The target is an ACT domain-containing protein from Pseudonocardia sulfidoxydans, with the sequence: MTALLSDRAAAPAVTYPSHRRVTAYVAGGLDGVLRVVTMLRGRRYKVRDLSVEVCDGVVESVVSCTVALTADEAALLVERLRRMPAVVSAEQV

The starting antibody Fv, numbered sequentially along each chain, is: VH: EVQLQQSGVELVRAGSSVKMSCKASGYTFTSGDMNWVKQRPGQGLEWIGYNWPPPGETAYNEKFKGKTTLTVDKSSSTAYMQLRSLTSEDSAVYFCARGADKLNPDILDYWGQGTTLTVSS VL: DIQMTQIPSSLSASLGDRVSISCRASQDIVGALNWYQQKPDGTIKLLIYFASKLHSGVPSRFSGSGSGTDYSLTISNLEQEDIATYFCQQYFDEPLTFGGGTKLEIK

Predicted complex (target, then binder):
């Protein structure tokens, strides 16, 4: 079988935002959670499905949310979270 | 089309205050924030801060806290910047610039023509 | 504050040339970088956002690239209307900060 390359014209790809889940593990109980939520609001992320599990003491709280972002914008959000003093770690799920 | 029309040239005395305006048109004024930027002659650009009409939030570069007050009038789609206790260091061109309403709001996608302020002793 | 260092401060080139302007951040800004053009009459417009994305209505001879701390603006096929001062700006963190500018002249 001869493999021939198809010359089908493809429409130019346009990168669109998609709904992406981001999770931050936060020190400092409710105060830490408040700092994360305040940052999300202050930078005007379109947050959906915000969930919070507040933990006192040495156990980290968990802040998860869904935002409509491109891959590059999501990487930026994750790094912004990681740079916050209250945030132990952050990841896109 | 998006337009930001700034108030005219200001010549004022040191120690006084000035309030300049930026009238927006061609978009929904309340959908994005309005930023202000200072450019001294022969120098670069400095971000002053922004005001976001709803819910009326402001943020300031620490360098300009106490020097500036940013306000908006939603009914006239106009943003204002007041500078107080003027010195010669305040002589500059001041721009308003819109934070993008469909992108990250820290992307300044449309700019006013600038207002030149000259502070005399 | 994140410092933005822009090189060169001025540049002289001929029509049709390809030129590049460098912008370096004092820390990783994860592509959160814009480029602006200020014409001689003082007017400013956005050229590039998020390091490499072309703003609507900007000629395709403008392109942006880079990552981490190092970014560049390239103008291909230089035209008379490109006489301007160019500024980079980071938006990773507040305060928003600008490079010192690059004045482009046609010789």
């Amino acid at each position: 079988m001869t493999a021939l390359l198809s010359d089908r014209a493809a429409a130019p790809a346009v990168t669109y935002p998609s709904h992406r889940r981001v999770t931050a593990y936060v020190a400092g109980g409710l105060d830490g959670v408040l700092r994360v939520v305040t940052m999300l609001r202050g930078r005007r992320y379109k947050v959906r499905d915000l969930s919070v599990e507040v933990c006192d003491g040495v156990v980290e709280s968990v802040v998860s949310c869904t935002v409509a972002l491109t891959a590059d914008e999501a990487a930026l959000l994750v790094e912004r979270l990681r740079r916050m003093p209250a945030v132990v770690s952050a990841e896109q799920v | 089309e998006v337009q930001l029309q700034q108030s005219g040239v200001e010549l004022v005395r040191a120690g006084s205050s000035v309030k300049m305006s930026c009238k927006a048109s061609g978009y929904t004024f309340t959908s994005g924030d309005m930023n202000w930027v200072k450019q001294r002659p022969g120098q670069g650009l400095e971000w002053i801060g922004y005001n976001w009409p709803p819910p009326g939030e402001t943020a300031y570069n620490e360098k300009f806290k106490g020097k500036t007050t940013l306000t908006v009038d939603k009914s006239s789609s106009t943003a204002y910047m007041q500078l107080r206790s003027l010195t010669s260091e305040d002589s500059a061109v001041y721009f308003c610039a819109r934070g993008a309403d469909k992108l990250n709001p820290d992307i300044l996608d449309y700019w006013g023509q600038g207002t030149t302020l000259t502070v005399s002793s | 504050d994140i410092q933005m260092t822009q090189i060169p401060s001025s540049l002289s080139a001929s029509l049709g040339d390809r030129v590049s302007i460098s912008c370096r951040a004092s820390q990783d800004i994860v592509g959160a970088l814009n480029w602006y053009q200020q014409k001689p009459d003082g007017t400013i417009k956005l050229l590039i956002y998020f390091a490499s994305k072309l703003h609507s209505g900007v000629p395709s001879r403008f392109s942006g690239s880079g990552s981490g701390t190092d970014y560049s603006l390239t103008i291909s096929n230089l035209e008379q209307e490109d006489i301007a001062t160019y500024f980079c700006q980071q938006y990773f963190d507040e305060p928003l900060t600008f490079g010192g500018g690059t004045k482009l002249e046609i010789k």

Every structure and binding effect described here is inferred by computation, not observed.

We begin with asparagine in place of VH Tyr50, which grazes target Gly42 and Arg44, and tyrosine in place of VL Phe92. This CDR-L3 phenylalanine rests against target Leu76, Glu79, Arg80 and Arg83, and hydrogen-bonds through its backbone to Arg43 and Arg80. The predicted effect is negative, so the start remains our reference. The tyrosine keeps much of the packing but loses the Arg43 bond, while the asparagine only brushes Arg44. Either change could be responsible.

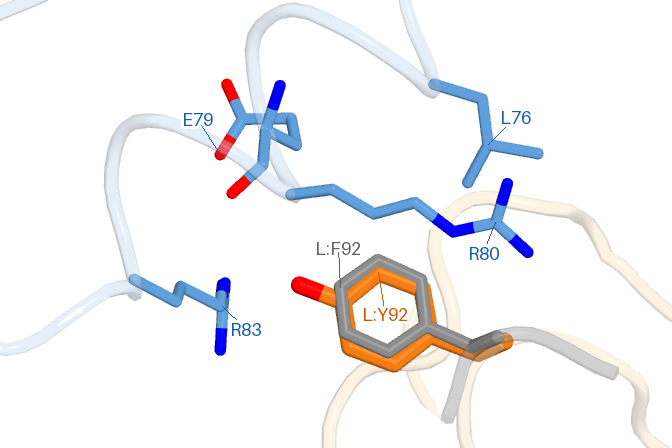
Tyrosine in place of VL Phe92 beside Leu76, Glu79, Arg80 and Arg83, with the old side chain gray, the new one orange and target residues blue. Dashes in these pictures mark polar contacts in a single prediction; a bond that most other predictions lack is treated as absent in the text.

Next, that same tyrosine comes with tyrosine in place of VL Asp28, whose backbone bonds to target Arg83. The calculation strongly disfavors the pair and finds no reliable pose. Trading an acid for a bulky ring near an arginine may contribute.

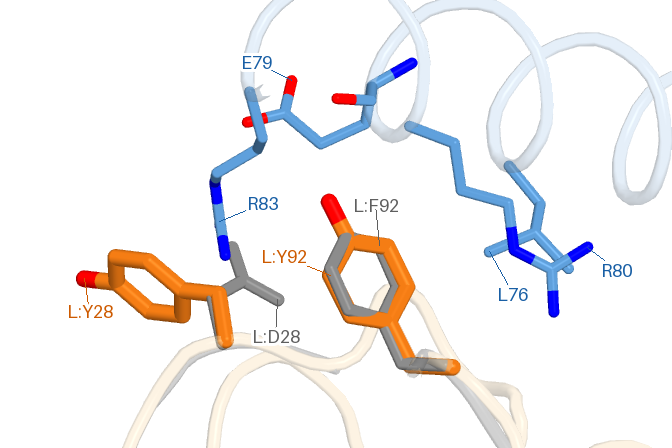
Tyrosines in place of VL Phe92 and Asp28, overlaid on the earlier pose, near target Leu76, Glu79, Arg80 and Arg83.

Now tyrosine in place of VL Phe92 accompanies asparagine in place of VL Lys53, which skims target Thr70 and Asp72. The design scores level with the reference and is set aside. The asparagine hydrogen-bonds to Asp72, and the tyrosine retains both backbone bonds. Tyrosine thus seems tolerable here in some company.

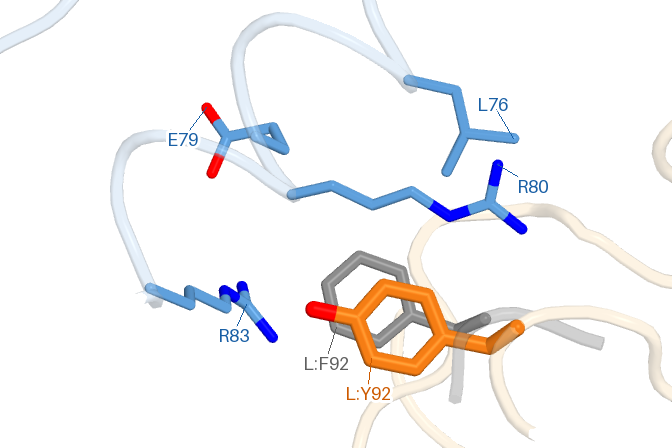
Tyrosine in place of VL Phe92, with target Leu76, Glu79, Arg80 and Arg83.

This step puts glutamate in place of VH Asp33, serine in place of VH Glu57, threonine in place of VL Phe92 and glutamate in place of VL Asp93. The original acids form salt bridges with target Arg44, Arg41 and Arg43, respectively. The variant is a poorer predicted binder. Those bridges vanish, although VL Glu93 finds target Arg83, and the threonine packs only against Leu76. Reach probably matters as well as charge.

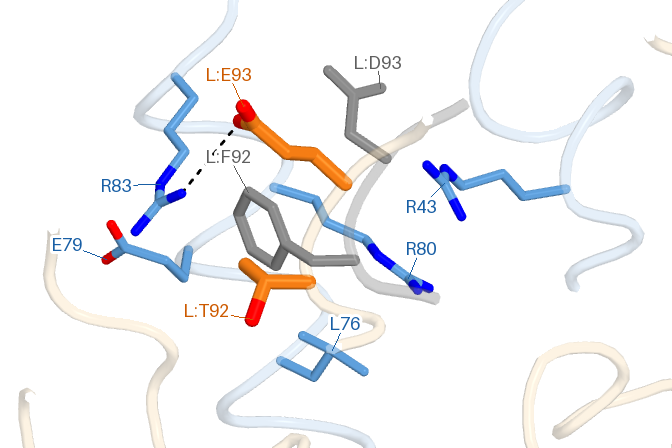
Threonine and glutamate in place of VL Phe92 and Asp93, with target Arg43, Leu76, Glu79, Arg80 and Arg83.

Consider valine in place of VL Phe50, which lies against target Asp72 and Leu76, with phenylalanine in place of VL Tyr91, whose backbone bonds to target Arg80. This underperforms badly in silico, yielding no dependable pose. Losing either the ring at 50 or the hydroxyl at 91 might unsettle the fit.

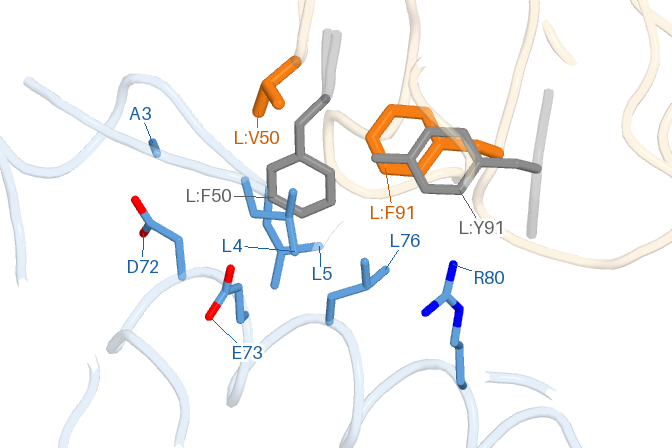
Phenylalanine and valine in place of VL Tyr91 and Phe50, with target Ala3, Leu4, Leu5, Asp72, Glu73, Leu76 and Arg80.

Glutamate in place of VH Asp33, the partner of target Arg44, returns with aspartate in place of VH Asn104, which grazes target Arg80. Alongside are tyrosine in place of VL Ala32 and histidine in place of VL Phe92, both originally against target Leu76. The design scores far below the reference, and its placement is uncertain. Crowding around Leu76 is one possible cause.

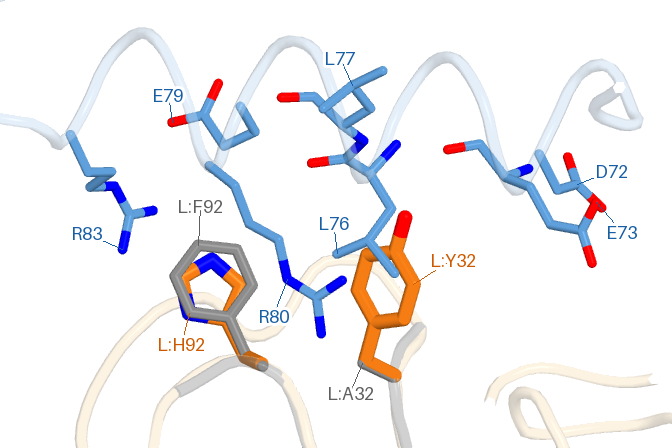
Histidine and tyrosine in place of VL Phe92 and Ala32, overlaid on the earlier pose, near target Leu76, Glu79, Arg80 and Arg83.

In CDR-H3 we try isoleucine in place of VH Leu103, which has no lasting contact, and lysine in place of VH Pro105, which leans on target Arg44. The pair outperforms the start in silico and becomes the reference. The isoleucine meets target Arg44 and Glu73, and the lysine stays against Arg44 despite the like charge of nearby Arg43. VH Asn104 bonds to Glu73 and VL Lys53 bridges to Asp72, while VL Asp93 loses its bridge. A better-seated loop may explain the gain.

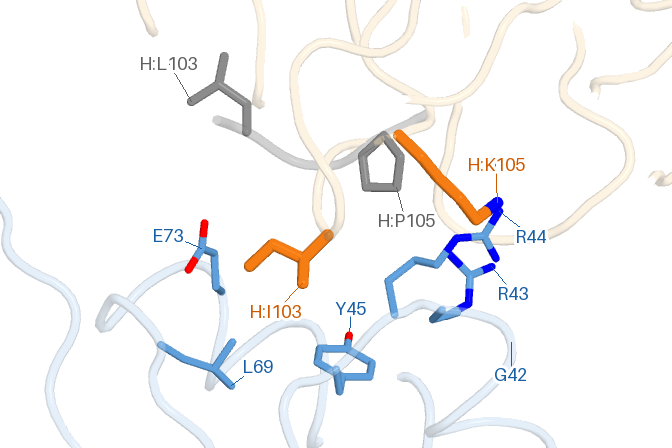
Isoleucine and lysine in place of VH Leu103 and Pro105, with the old binder overlaid on the new pose, near target Arg43, Arg44, Tyr45 and Glu73.

Then comes tryptophan in place of VH Tyr50, at the fringe of target Gly42 and Arg44, with leucine in place of VL Phe92, the ring against the helix bearing target Leu76. The predicted effect is neutral, and neither is kept. The leucine packs against target Glu79 and Arg83, and the tryptophan just reaches Arg44. A new bridge from VH Asp106 to target Arg80 may help offset lost VH contacts with Arg44.

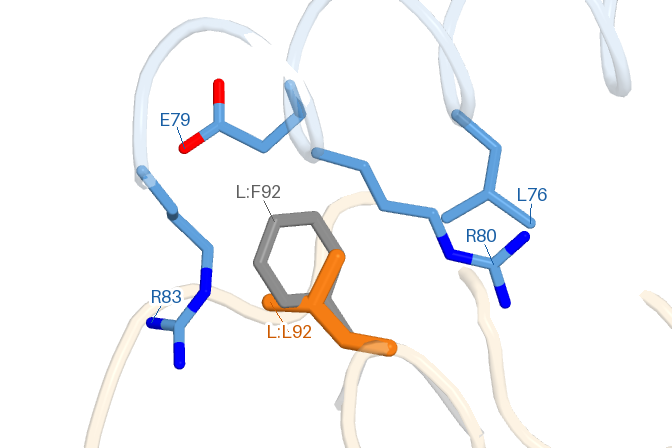
Leucine in place of VL Phe92, with the old binder overlaid on the new pose, beside target Leu76, Glu79, Arg80 and Arg83.

Take lysine in place of VL Gly31, a CDR-L1 residue with no stable contact. The calculation shows no preference, so the reference stands. The lysine bridges to target Asp72, but the pose shifts, and VH Asn104 and VL Asp28 lose their bonds to target Glu73 and Arg83. Gains and losses apparently cancel.

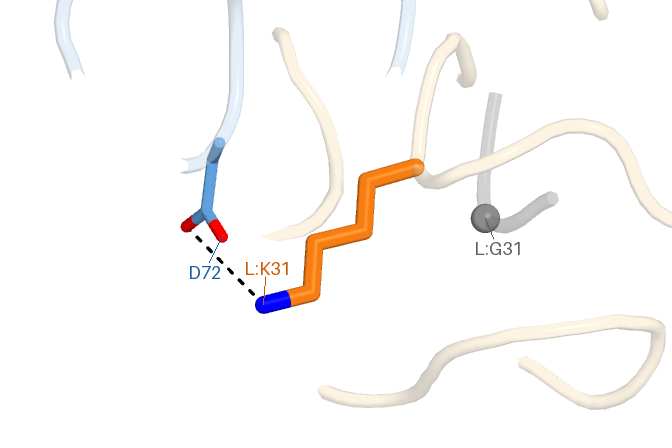
Lysine in place of VL Gly31, with target Asp72.

Now we put arginine in place of both VL Val30 and VL Phe50, which rest against target Glu79 and Asp72, respectively. The predicted effect is strongly negative. VL Arg30 does bridge to Glu79, but VL Arg50 hardly reaches Asp72 or Leu76. Opposite charge seems no substitute for the ring's packing, though neither change is isolated.

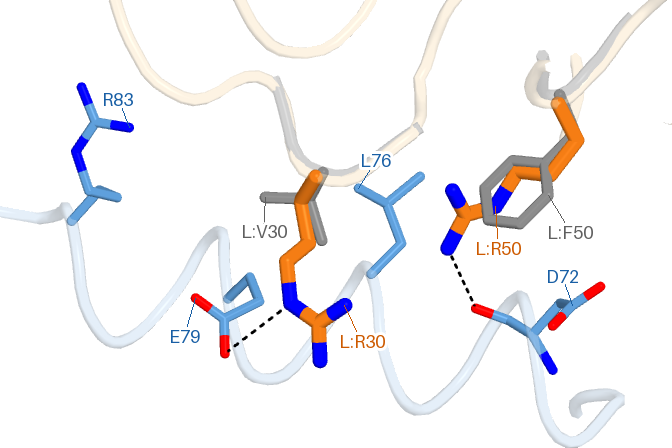
Arginines in place of VL Val30 and Phe50, with target Asp72, Leu76, Glu79 and Arg83.

With histidine in place of VH Gly32, we alter a CDR-H1 position lacking steady contact. The variant scores about even with the reference and is dropped. The histidine finds no partner either, presumably the reason it matters so little.

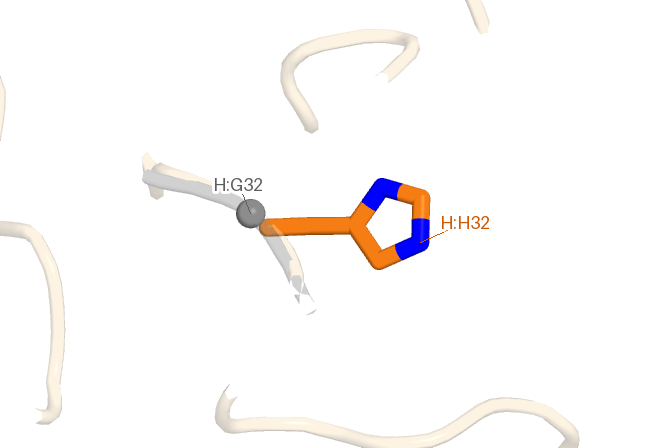
Histidine in place of VH Gly32, with no target residue close enough to draw.

Next is serine in place of VL Asp93, which in this reference only brushes target Arg43. Predicted binding is essentially unchanged, and the aspartate stays. The serine makes the same glancing contact, so there was probably little to lose in this pose.

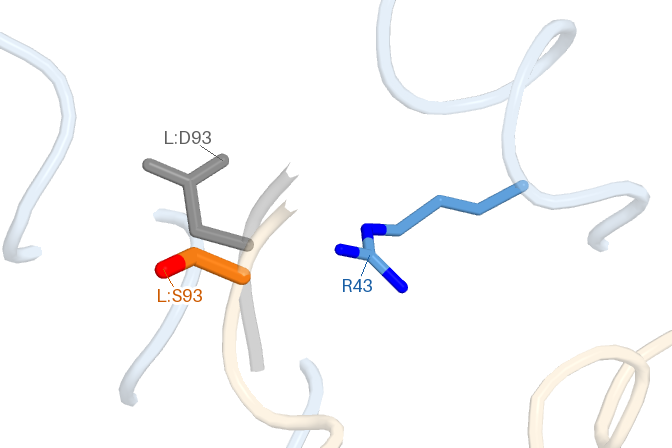
Serine in place of VL Asp93, with target Arg43.

This step combines glutamate in place of VH Lys105, which lies along target Arg44 near Arg43, and glutamine in place of VL Tyr91, backbone-bonded to target Arg80. The result is a much poorer predicted binder. The glutamine preserves that bond, but the glutamate makes no lasting contact, and VH Ile103 leaves Arg44. Lost packing, or the missing tyrosine side chain, may outweigh any relief of repulsion.

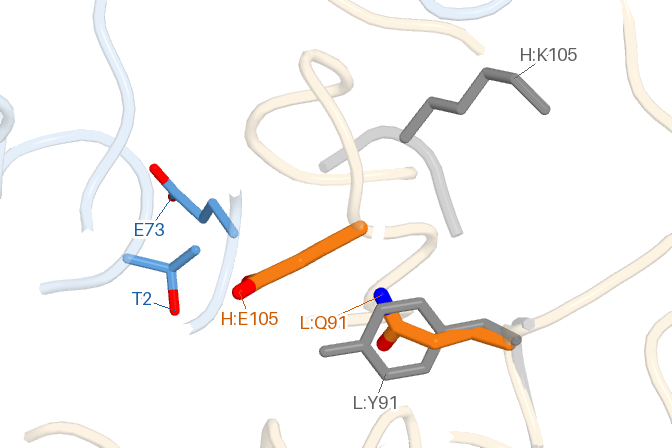
Glutamate and glutamine in place of VH Lys105 and VL Tyr91, with the old binder overlaid on the new pose, near target Thr2 and Glu73.

In CDR-H2 we try valine in place of VH Pro55, which does not engage the target. It performs on a par with the reference in silico and is not adopted. The valine also stays clear, while VH Lys105 moves from target Arg44 to Arg43, apparently an even trade.

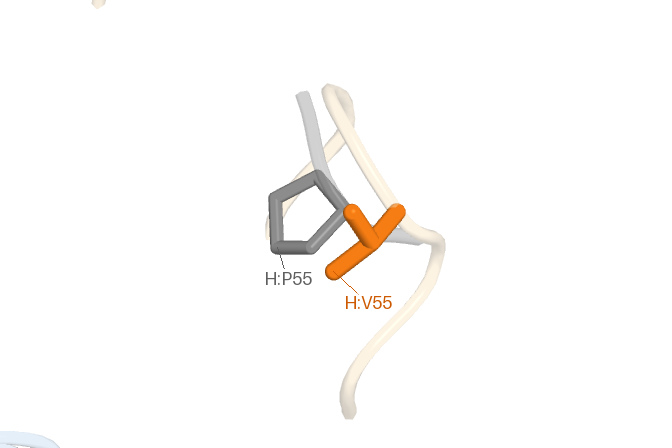
Valine in place of VH Pro55, with no target residue close enough to draw.

Valine in place of VH Pro55 and lysine in place of VL Gly31 now join isoleucine in place of VH Pro53 and phenylalanine in place of VH Leu108. None of the old residues holds a steady contact. The combination is favored by the calculation and becomes the reference. Only the lysine engages directly, bridging to target Asp72. Elsewhere, VH Trp52 gains target Arg41, VL Val30 gains Ala75 and VL Asp93 recovers its Arg43 bridge, although CDR-H3 sheds some contacts. Since the lysine and valine were each neutral alone, the benefit may come from loops reshaped jointly.

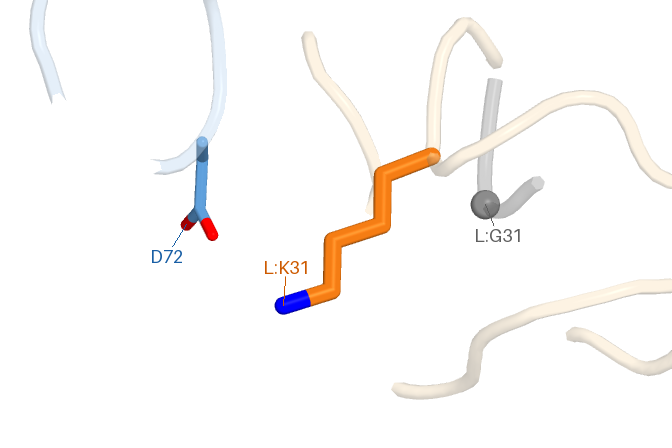
Lysine in place of VL Gly31, with target Asp72.

Then we put glycine in place of VH Lys102, which by now has no firm contact. This is a better predicted binder and takes over as the reference. The glycine merely skirts target Arg43 and Arg44, so contacts do not explain the gain. Removing a positive charge near those arginines may help, as may a more flexible backbone.

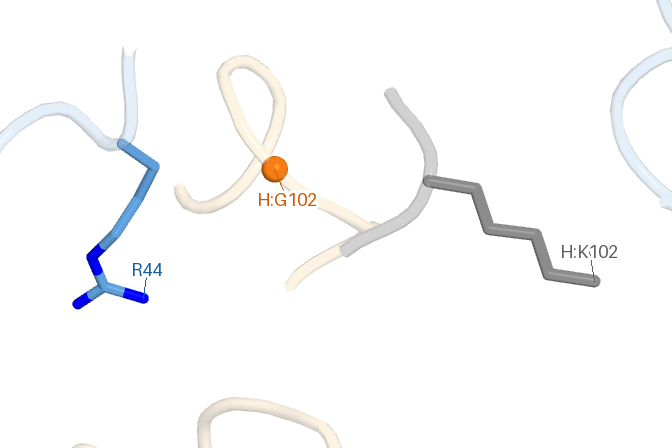
Glycine in place of VH Lys102, with the old binder overlaid on the new pose, near target Arg44.

Consider phenylalanine in place of VH Trp52, which covers target Arg41 and Arg44, with lysine in place of VH Gly102 and arginine in place of VH Lys105, both beside Arg44. Added to these is serine in place of VL Phe92, the ring against target Leu76, Glu79, Arg80 and Arg83. The design scores far below the reference. The smaller ring at VH 52 misses Arg41, VH Arg105 sits near the like charges of Arg43 and Arg44, and the serine only hydrogen-bonds to Arg83. Lost packing and repulsion probably both contribute.

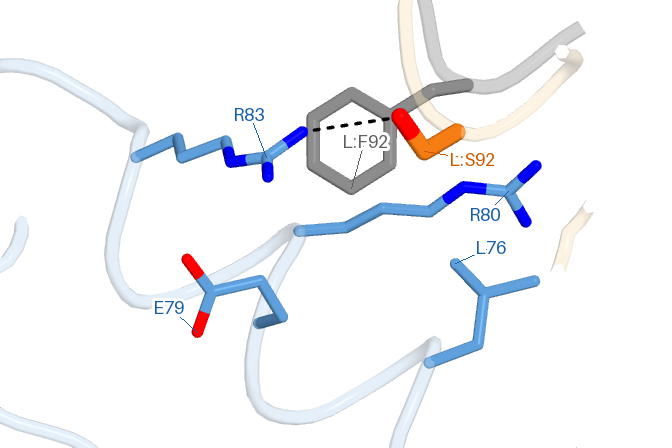
Serine in place of VL Phe92, with target Leu76, Glu79, Arg80 and Arg83.

Now take leucine in place of VH Trp52, phenylalanine in place of VH Glu57, glutamate in place of VL Ser56 and threonine in place of VL Asp93. The tryptophan lies against target Arg41 and Arg44, the original acids bridge to Arg41 and Arg43, and the serine is unengaged. The calculation heavily disfavors this set. Both bridges disappear, the leucine only grazes Arg44, and the new glutamate finds no partner. A weakened hold on the arginine cluster is the likely cause.

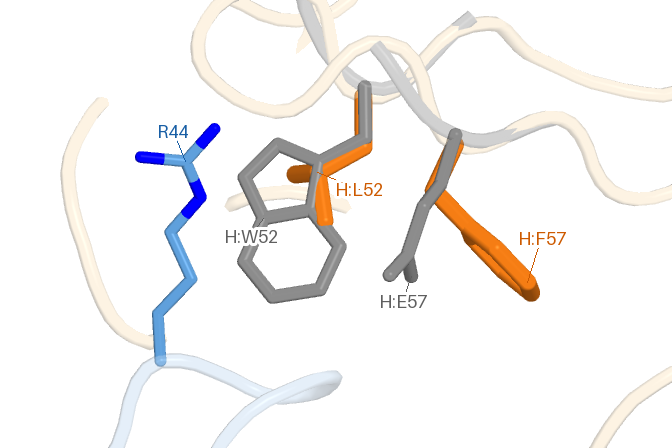
Leucine and phenylalanine in place of VH Trp52 and Glu57, with the old binder overlaid on the new pose, near target Arg44.

The best design is therefore the reference carrying VH Ile53, Val55, Gly102, Ile103, Lys105 and Phe108, plus VL Lys31. It is a far better predicted binder than the start, with a confidently modelled interface.

Its sequence is: VH: EVQLQQSGVELVRAGSSVKMSCKASGYTFTSGDMNWVKQRPGQGLEWIGYNWIPVGETAYNEKFKGKTTLTVDKSSSTAYMQLRSLTSEDSAVYFCARGADGINKDIFDYWGQGTTLTVSS VL: DIQMTQIPSSLSASLGDRVSISCRASQDIVKALNWYQQKPDGTIKLLIYFASKLHSGVPSRFSGSGSGTDYSLTISNLEQEDIATYFCQQYFDEPLTFGGGTKLEIK

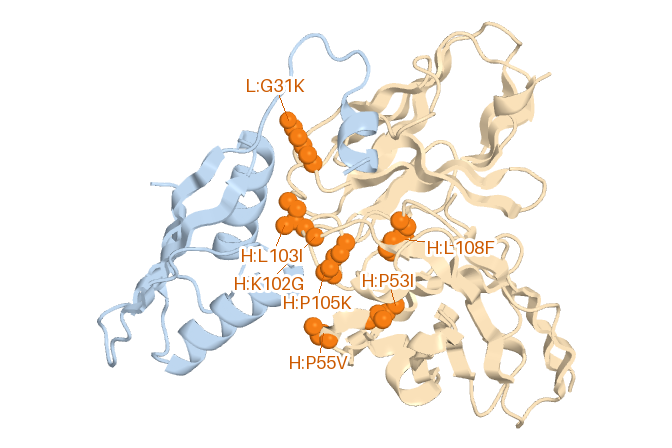
The final complex, with the target pale blue, the binder pale orange and side chains that differ from the start as orange spheres.

So what does this target want? Against its Arg41, Arg43 and Arg44, the predictions favor acids at VH 57, VH 33, VH 106 and VL 93, although the last is dispensable when its bridge is absent. They also favor a broad tryptophan at VH 52. In CDR-H3 they prefer glycine to lysine at 102, and isoleucine at 103, against target Tyr45 and Glu73, paired with lysine at 105.

Along the target helix from Asp72 to Arg83, they favor largely nonpolar packing from VL Val30, Ala32, Phe50 and Phe92, backbone bonds from VL Tyr91 and Phe92 to Arg80, and, in combination with other changes, VL Lys31 facing Asp72. Tyrosine or leucine can be tolerated at VL 92. Judging mostly from combined changes, the predictions argue against small or polar replacements there, against giving up the rings at VH 52 and VL 50 or the tyrosine at VL 91, and against sacrificing close packing for a charge match.